Nanobody Side Chains at the Surface of a CENP-V/GFA Domain Protein

A phenylalanine, next to a leucine on a short helix near the end of the chain, was the most distinctive residue of this site. The target was a CENP-V/GFA domain-containing protein from Enterobacterales, and the binder was a nanobody. All structures and changes in binding described here came from computation, not experiment.

Target sequence: MPKGQCLCGSVKLTINQPIDTVHVCHCGMCLKWNGGPGMTIGYEGEPEIEGSEFITRFASSEWAERAFCKQCGTHLFYHLHSPSTYYLSAPLFDESKNAKMGTQIYIDCKPNYYNFVEKTPMLTEQDILNLFTNKS

Starting nanobody: QVQLQESGGGLVQPGGSLRLSCAASGFTLSNYPMSWVRQAPGEGREWVSSISLSGSRTLYADSVKGRFTIARDNVKNTLYLLMDSLKSDDTAVYYCARLSITTLDLDSWGQGTQVTVSS

Computed backbone of the complex, before any changes:
Amino acid sequence: MPKGQCLCGSVKLTINQPIDTVHVCHCGMCLKWNGGPGMTIGYEGEPEIEGSEFITRFASSEWAERAFCKQCGTHLFYHLHSPSTYYLSAPLFDESKNAKMGTQIYIDCKPNYYNFVEKTPMLTEQDILNLFTNKS
Amino acid sequence: QVQLQESGGGLVQPGGSLRLSCAASGFTLSNYPMSWVRQAPGEGREWVSSISLSGSRTLYADSVKGRFTIARDNVKNTLYLLMDSLKSDDTAVYYCARLSITTLDLDSWGQGTQVTVSS
């Protein structure tokens, strides 16, 4: 069961799934929050948390919150409330070092100063909307 | 259990055509966007194409635009990749894959089918 922690070790997370893929989000909020693209593991369960008293949660929208360790500032996750989904910061977990890059979303929002060489799906906001259309 | 099975690969001359099929079982295909990805010898995975739930919207990597067509038959629970004007660069194992509706990751994979383009 993969385990991760913040820089200071006050917060520890455990998940019940292997870490094979890291998702990338280039949206403006992820860039401002992280100082780089969001690099996350999607998790539909509830992670096991040790040190929850050290977690500060910021309600970034009516439907989601972002969380970090109040002791060291390490960013932990984005939590979408309904349906409940955690997007855990991949670097918290040493096991993520061997993961492959997954889909890059909001590629239309990516700054010009970086590119990844991986040949992943690269979806604009409109591409995401189009992929989930049921129009026949 | 979710299963994806590719077929239709083979040996073909440059300029030729192939039609790949991907039979899905254990889930309802129409609930998921689907993709084709490929892996050439010694290379990482390369995304090829994706298709919306109904099939009305499609996306293609620049390397295959105008040559490949992704399609789905939701009644038969089957995904297709029609490949025309094949080049040696298209030689790879081709996988169909399901996109997760929450992460947009490719969360299920088939075993793959080999496409070899050589004269």
């Amino acid at each position: 069961m993969p385990k991760g922690q913040c820089l200071c070790g006050s917060v520890k997370l455990t998940i019940n799934q292997p870490i094979d893929t890291v998702h990338v989000c280039h949206c403006g909020m992820c860039l401002k929050w992280n100082g780089g693209p969001g690099m996350t593991i999607g998790y539909e369960g509830e992670p096991e948390i040790e040190g929850s008293e050290f977690i500060t949660r910021f309600a970034s929208s009516e439907w989601a919150e972002r969380a970090f360790c109040k002791q060291c500032g390490t960013h932990l996750f984005y939590h979408l409330h309904s349906p409940s989904t955690y997007y855990l910061s991949a670097p918290l977990f040493d096991e993520s070092k061997n993961a492959k890059m997954g889909t890059q979303i909001y590629i239309d929002c990516k700054p010009n100063y970086y590119n990844f060489v991986e040949k992943t799906p690269m979806l604009t906001e409109q591409d995401i909307l189009n992929l989930f259309t049921n129009k026949s | 259990q979710v299963q994806l099975q590719e077929s239709g690969g083979g040996l073909v001359q440059p300029g030729g055509s192939l039609r790949l099929s991907c039979a899905a079982s254990g889930f309802t295909l129409s609930n998921y966007p689907m993709s084709w990805v490929r892996q050439a010898p010694g290379e990482g995975r390369e995304w090829v194409s994706s298709i919306s739930l109904s099939g009305s919207r499609t996306l293609y990597a620049d390397s295959v635009k105008g040559r490949f067509t992704i399609a789905r038959d939701n009644v038969k629970n089957t995904l297709y990749l029609l490949m025309d004007s094949l080049k040696s660069d298209d030689t790879a194992v081709y996988y169909c894959a399901r996109l997760s509706i929450t992460t947009l990751d490719l969360d299920s994979w088939g075993q793959g089918t080999q496409v070899t383009v050589s004269s």

Numbering ran sequentially along each chain, not by an antibody scheme. In the starting model, the target's Leu131 and Phe132 met residues from all three binding loops, CDR1, CDR2 and CDR3. CDR2 also followed the target's tail to Lys135, CDR3 reached the target's His23 and Glu44, and the nanobody's framework lay against target residues Lys119 to Pro121. This design was the first running best.

1. L53T/R57N changed two CDR2 residues. Leu53 had rested against target Phe132 and Asn134, with a backbone hydrogen bond to target Leu131, while Arg57 had touched target Asn130. The mutant was predicted to bind worse. It could not be placed reliably on the target, so no contacts explained the loss.

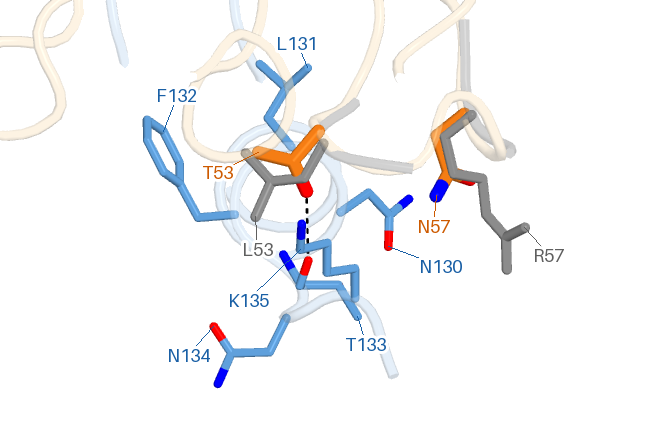
L53T/R57N beside target residues Asn130 to Lys135, with old side chains in gray, new ones in orange and the target's residues in blue. In every panel, a dashed line is a polar contact in that particular model; the discussion ignores those that don't recur across predictions.

2. P33Y/S56G/T103P altered every loop. Pro33 had sat against target Leu131 and Phe132, Ser56 had hydrogen-bonded to the backbone of target Lys135, and the binder's Thr103 had grazed target His23, Gly42 and Tyr87. The predicted effect was negative. Again the model was too uncertain to read, and no single replacement could be blamed.

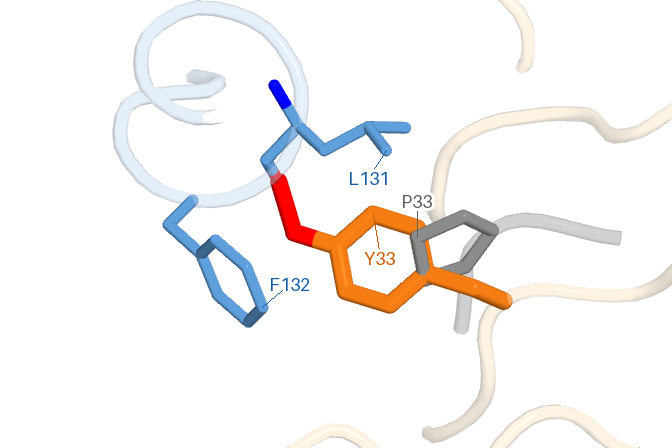
P33Y with target Leu131 and Phe132.

3. I101R replaced a CDR3 isoleucine that had leaned on target Phe132. Predicted affinity was much higher, and the mutant became the running best. Arg101 lay against the same ring, while Leu53 lost touch with target Asn134 and Asp105 lost its hydrogen bond to target His23. The contacts alone did not explain so large a gain, but arginine's long chain and flat, charged tip may have suited an exposed aromatic ring better than a short branched group, perhaps through cation–π attraction.

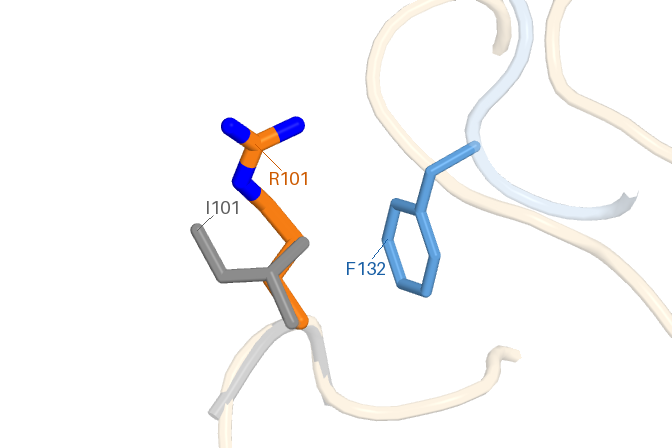
I101R with target Phe132.

4. L53S/S56G/R57S shortened three CDR2 residues, whose side chains had met target Phe132, Lys135 and Asn130, respectively. Predicted binding was greatly reduced. Ser57 still touched Asn130, but Gly56 had no stable partner, and Ser53 only brushed target Leu131 and Asn134. Losing both leucine's nonpolar contact with Phe132 and its backbone bond to Leu131 was a plausible cause, though the replacements were not separated.

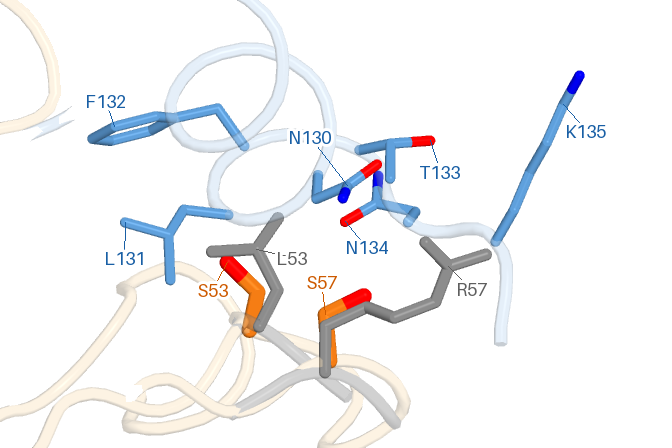
L53S and R57S along target residues Asn130 to Lys135.

5. L53Y/R101V/D105N changed two neighbors of target Phe132, along with CDR3's Asp105, which had touched target Thr21 and His23 and bonded to the backbone of target Thr103. Predicted affinity was lower. Tyr53 and Val101 still reached Phe132, and Asn105 kept the aspartate's contacts and added a hydrogen bond to His23. However, Ser54 and Ser56 lost their bonds to target Lys135. Removing the arginine or disturbing CDR2 may have outweighed the contacts gained in CDR3.

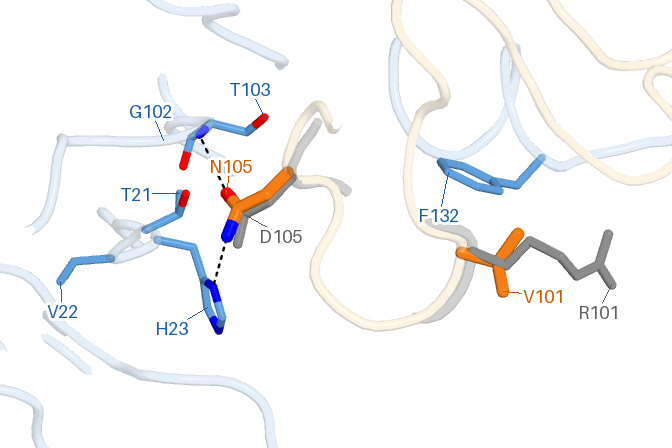
D105N and R101V with target Thr21, His23, Thr103 and Phe132.

6. L53S/R57T put small hydroxyl side chains where leucine had met target Phe132 and arginine had met target Asn130. This mutant was predicted to bind far worse. Thr57 stayed against Asn130, and Ser53 kept the backbone bond to target Leu131 but no longer reached Phe132. This suggested that the backbone bond was not enough without a nonpolar side chain, although Thr57 could have contributed.

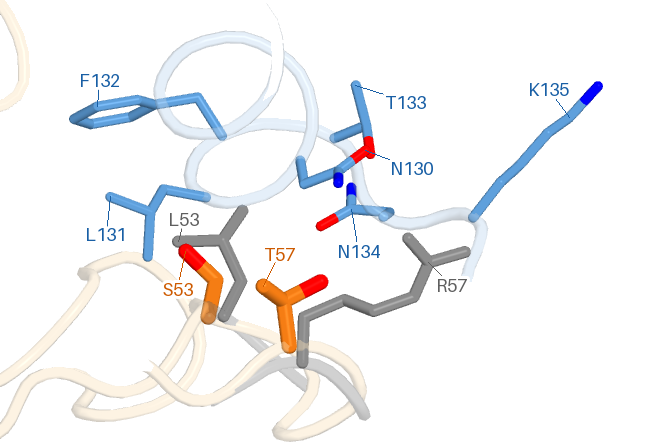
L53S/R57T beside target residues Asn130 to Lys135.

7. S54G/S56G removed two CDR2 side chains. Both serines had hydrogen-bonded to the backbone of target Lys135, and Ser54 had also touched target Asn134. Predicted binding was improved, and both glycines joined Arg101 in the running best. Gly54 now bonded backbone to backbone with target Thr133, as did Gly56 with Lys135. Glycine's small size and conformational freedom probably let the loop lie closer along the target's tail.

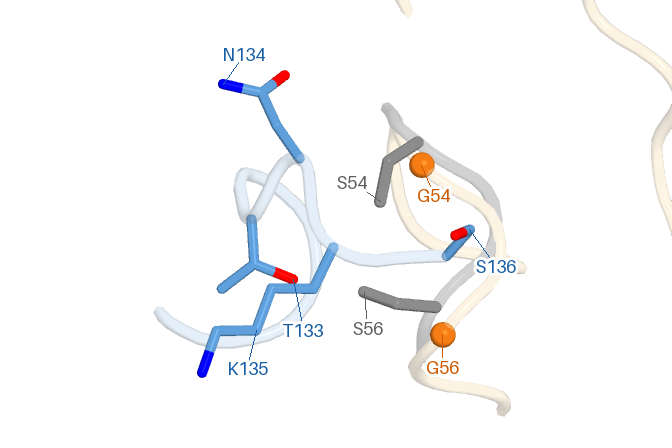
S54G/S56G with target residues Thr133 to Ser136.

8. T102H enlarged a CDR3 threonine that, in the running best, had only skimmed target Glu44 and Tyr87. The predicted effect was negative. His102 nevertheless pressed against Glu44, hydrogen-bonded to it, and bonded through its backbone to Tyr87. These contacts did not account for the result; new polar bonds may simply have failed to repay the cost of displacing water.

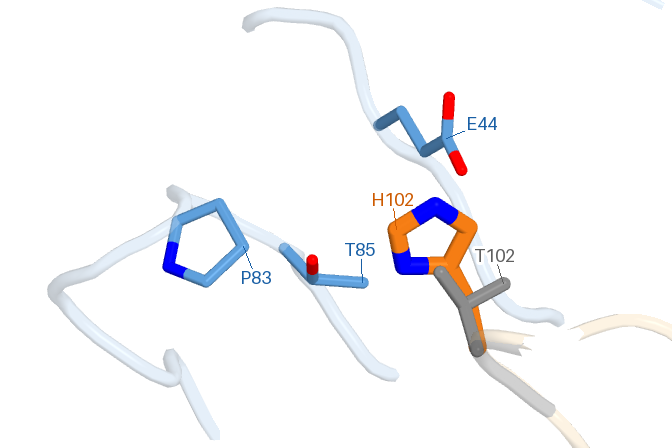
T102H with target Glu44, Pro83 and Thr85.

9. R57S shortened the CDR2 arginine that had lain against target Asn130. Predicted binding was essentially unchanged, and the running best kept Arg57. Serine made the same contact, so neither length nor positive charge seemed necessary here. That strengthened the suspicion that losing Leu53 had been the costly part of mutant 4.

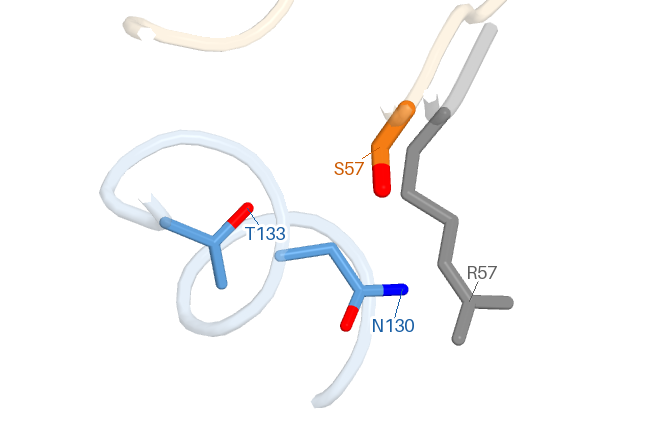
R57S with target Asn130 and Thr133.

10. G56E/T103S replaced two binder residues that had hydrogen-bonded through their backbones, Gly56 to target Lys135 and Thr103 to target His23. Predicted affinity was far lower. Both bonds disappeared: Glu56 merely rested on Lys135, and Ser103 hardly reached His23, although Leu53 gained contact with target Thr133 and Asn134. Glutamate formed no salt bridge with the neighboring lysine, and either lost bond could have contributed to the drop.

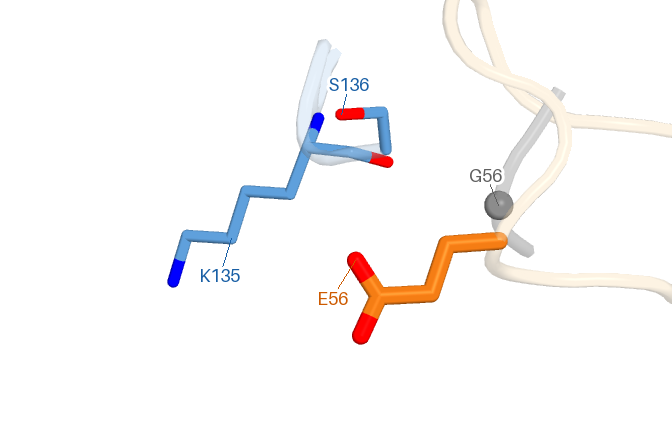
G56E with target Lys135 and Ser136.

11. G54S/R57S returned serine to position 54, where glycine had bonded to the backbone of target Thr133, and shortened the arginine on target Asn130. The mutant was predicted to bind worse. Ser57 kept its contact and Ser54 touched target Asn134, but the backbone pairing with Thr133 was gone, as was that of Gly56 with target Lys135. Since R57S alone had been neutral, G54S was the likely cause, apparently by unsettling its neighbor as well.

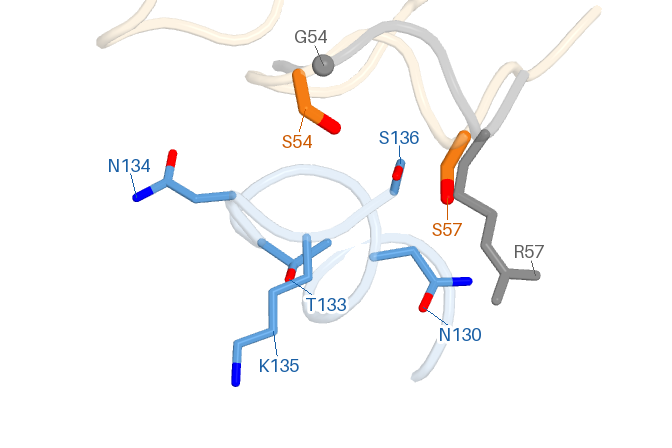
G54S/R57S with target Asn130 and Thr133 to Ser136.

12. I51N/R57S/L99F spanned CDR2 and CDR3. Ile51 had made only glancing contact with target Leu131, as had Leu99 with target Thr103 and Leu131, while Arg57 had touched target Asn130. The predicted effect was positive, and all three replacements entered the running best. Asn51 and Ser57 behaved much like their predecessors, whereas Phe99 settled against target Pro121. Aromatic rings pack well on proline, which made this a plausible source of the gain, but L99F was not tested apart from I51N.

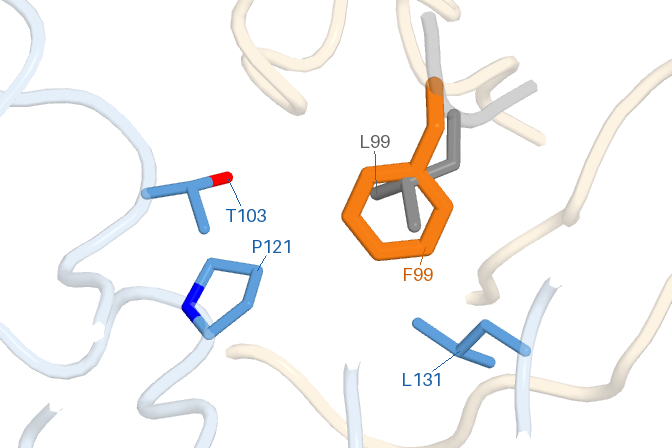
L99F with target Thr103, Pro121 and Leu131.

13. N51Y/L53S changed Asn51, on the fringe of target Leu131, and Leu53, which had covered target Phe132 and Thr133 and paired with the backbones of Leu131 and Thr133. Predicted binding was reduced. Tyr51 remained peripheral, while Ser53 hydrogen-bonded to target Leu131, Thr133 and Asn134 but left Phe132. Phe99 and Arg101 gained contacts with Phe132, and Gly56 lost its bond to target Lys135. Polar bonds seemed a poor substitute for leucine's packing, though Tyr51 may have shared the blame.

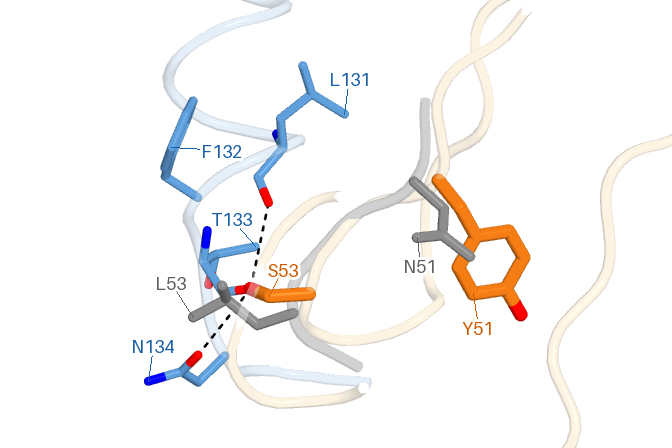
N51Y/L53S with target residues Leu131 to Asn134.

14. S52L/L53Y/S57N added bulk across CDR2. Ser52 had touched target Leu131, Leu53 had held target Leu131 to Thr133, and Ser57 had met target Asn130. Predicted affinity was lower. The nanobody shifted: Leu52 spread onto target Leu123 and Asp127, Tyr53 lay on Leu131 and Lys135 instead of Phe132, and Asn57 made little contact. Pro33 also left Phe132, and both glycines lost their backbone bonds. The larger side chains probably did not fit the loop's earlier position.

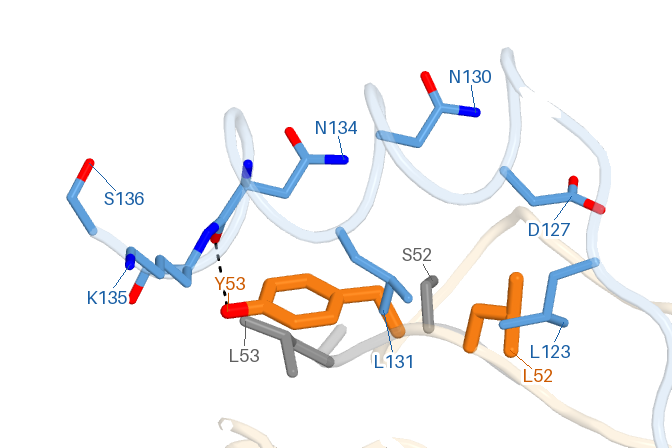
S52L and L53Y with target residues including Leu123, Asp127, Leu131 and Lys135.

15. R101T exchanged the CDR3 arginine on target Phe132 for a short, branched residue. The mutant was predicted to bind worse. Thr101 scarcely reached the ring, and although Phe99 now touched it, Leu53 and Gly54 lost their backbone bonds to target Thr133. Together with the isoleucine and valine variants, this suggested that position 101 benefited from arginine's reach, its charge, or both.

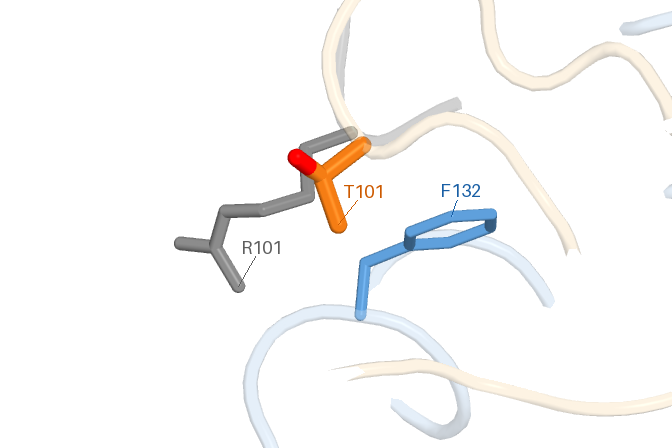
R101T with target Phe132.

The overall best was mutant 12, which carried I51N/S54G/S56G/R57S/L99F/I101R. It was predicted to bind far better than the starting nanobody, and its interface was modelled with confidence.

Final nanobody: QVQLQESGGGLVQPGGSLRLSCAASGFTLSNYPMSWVRQAPGEGREWVSSNSLGGGSTLYADSVKGRFTIARDNVKNTLYLLMDSLKSDDTAVYYCARFSRTTLDLDSWGQGTQVTVSS

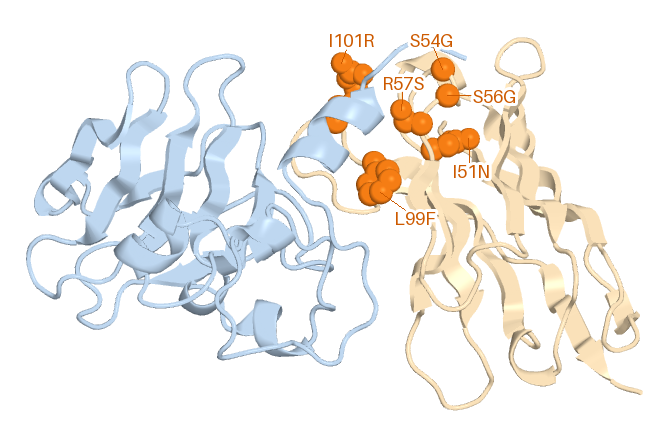
The whole final complex, with the target in pale blue, the binder in pale orange and the side chains that differ from the start as orange spheres.

The predictions favored a binder that enclosed target Leu131 and Phe132, using Pro33, Ser52, Leu53, Leu59, Arg101 and Leu104. The clearest preference was for arginine at 101 over short branched side chains. Leucine also appeared preferred at 53, since every mutant with serine, threonine or tyrosine there fared worse, though each carried other replacements. Along the target's tail, the models favored glycine at 54 and, less certainly, at 56, allowing backbone pairing with target Thr133 and Lys135. Position 57 accepted arginine or serine, and an aromatic Phe99 against target Pro121 was favored in company with Asn51. The binder's Trp47, Thr102, Thr103 and Asp105 held the surrounding surface. The things to avoid, by these predictions, were crowding CDR2, putting histidine at 102, and trading away packing on target Phe132 for extra hydrogen bonds.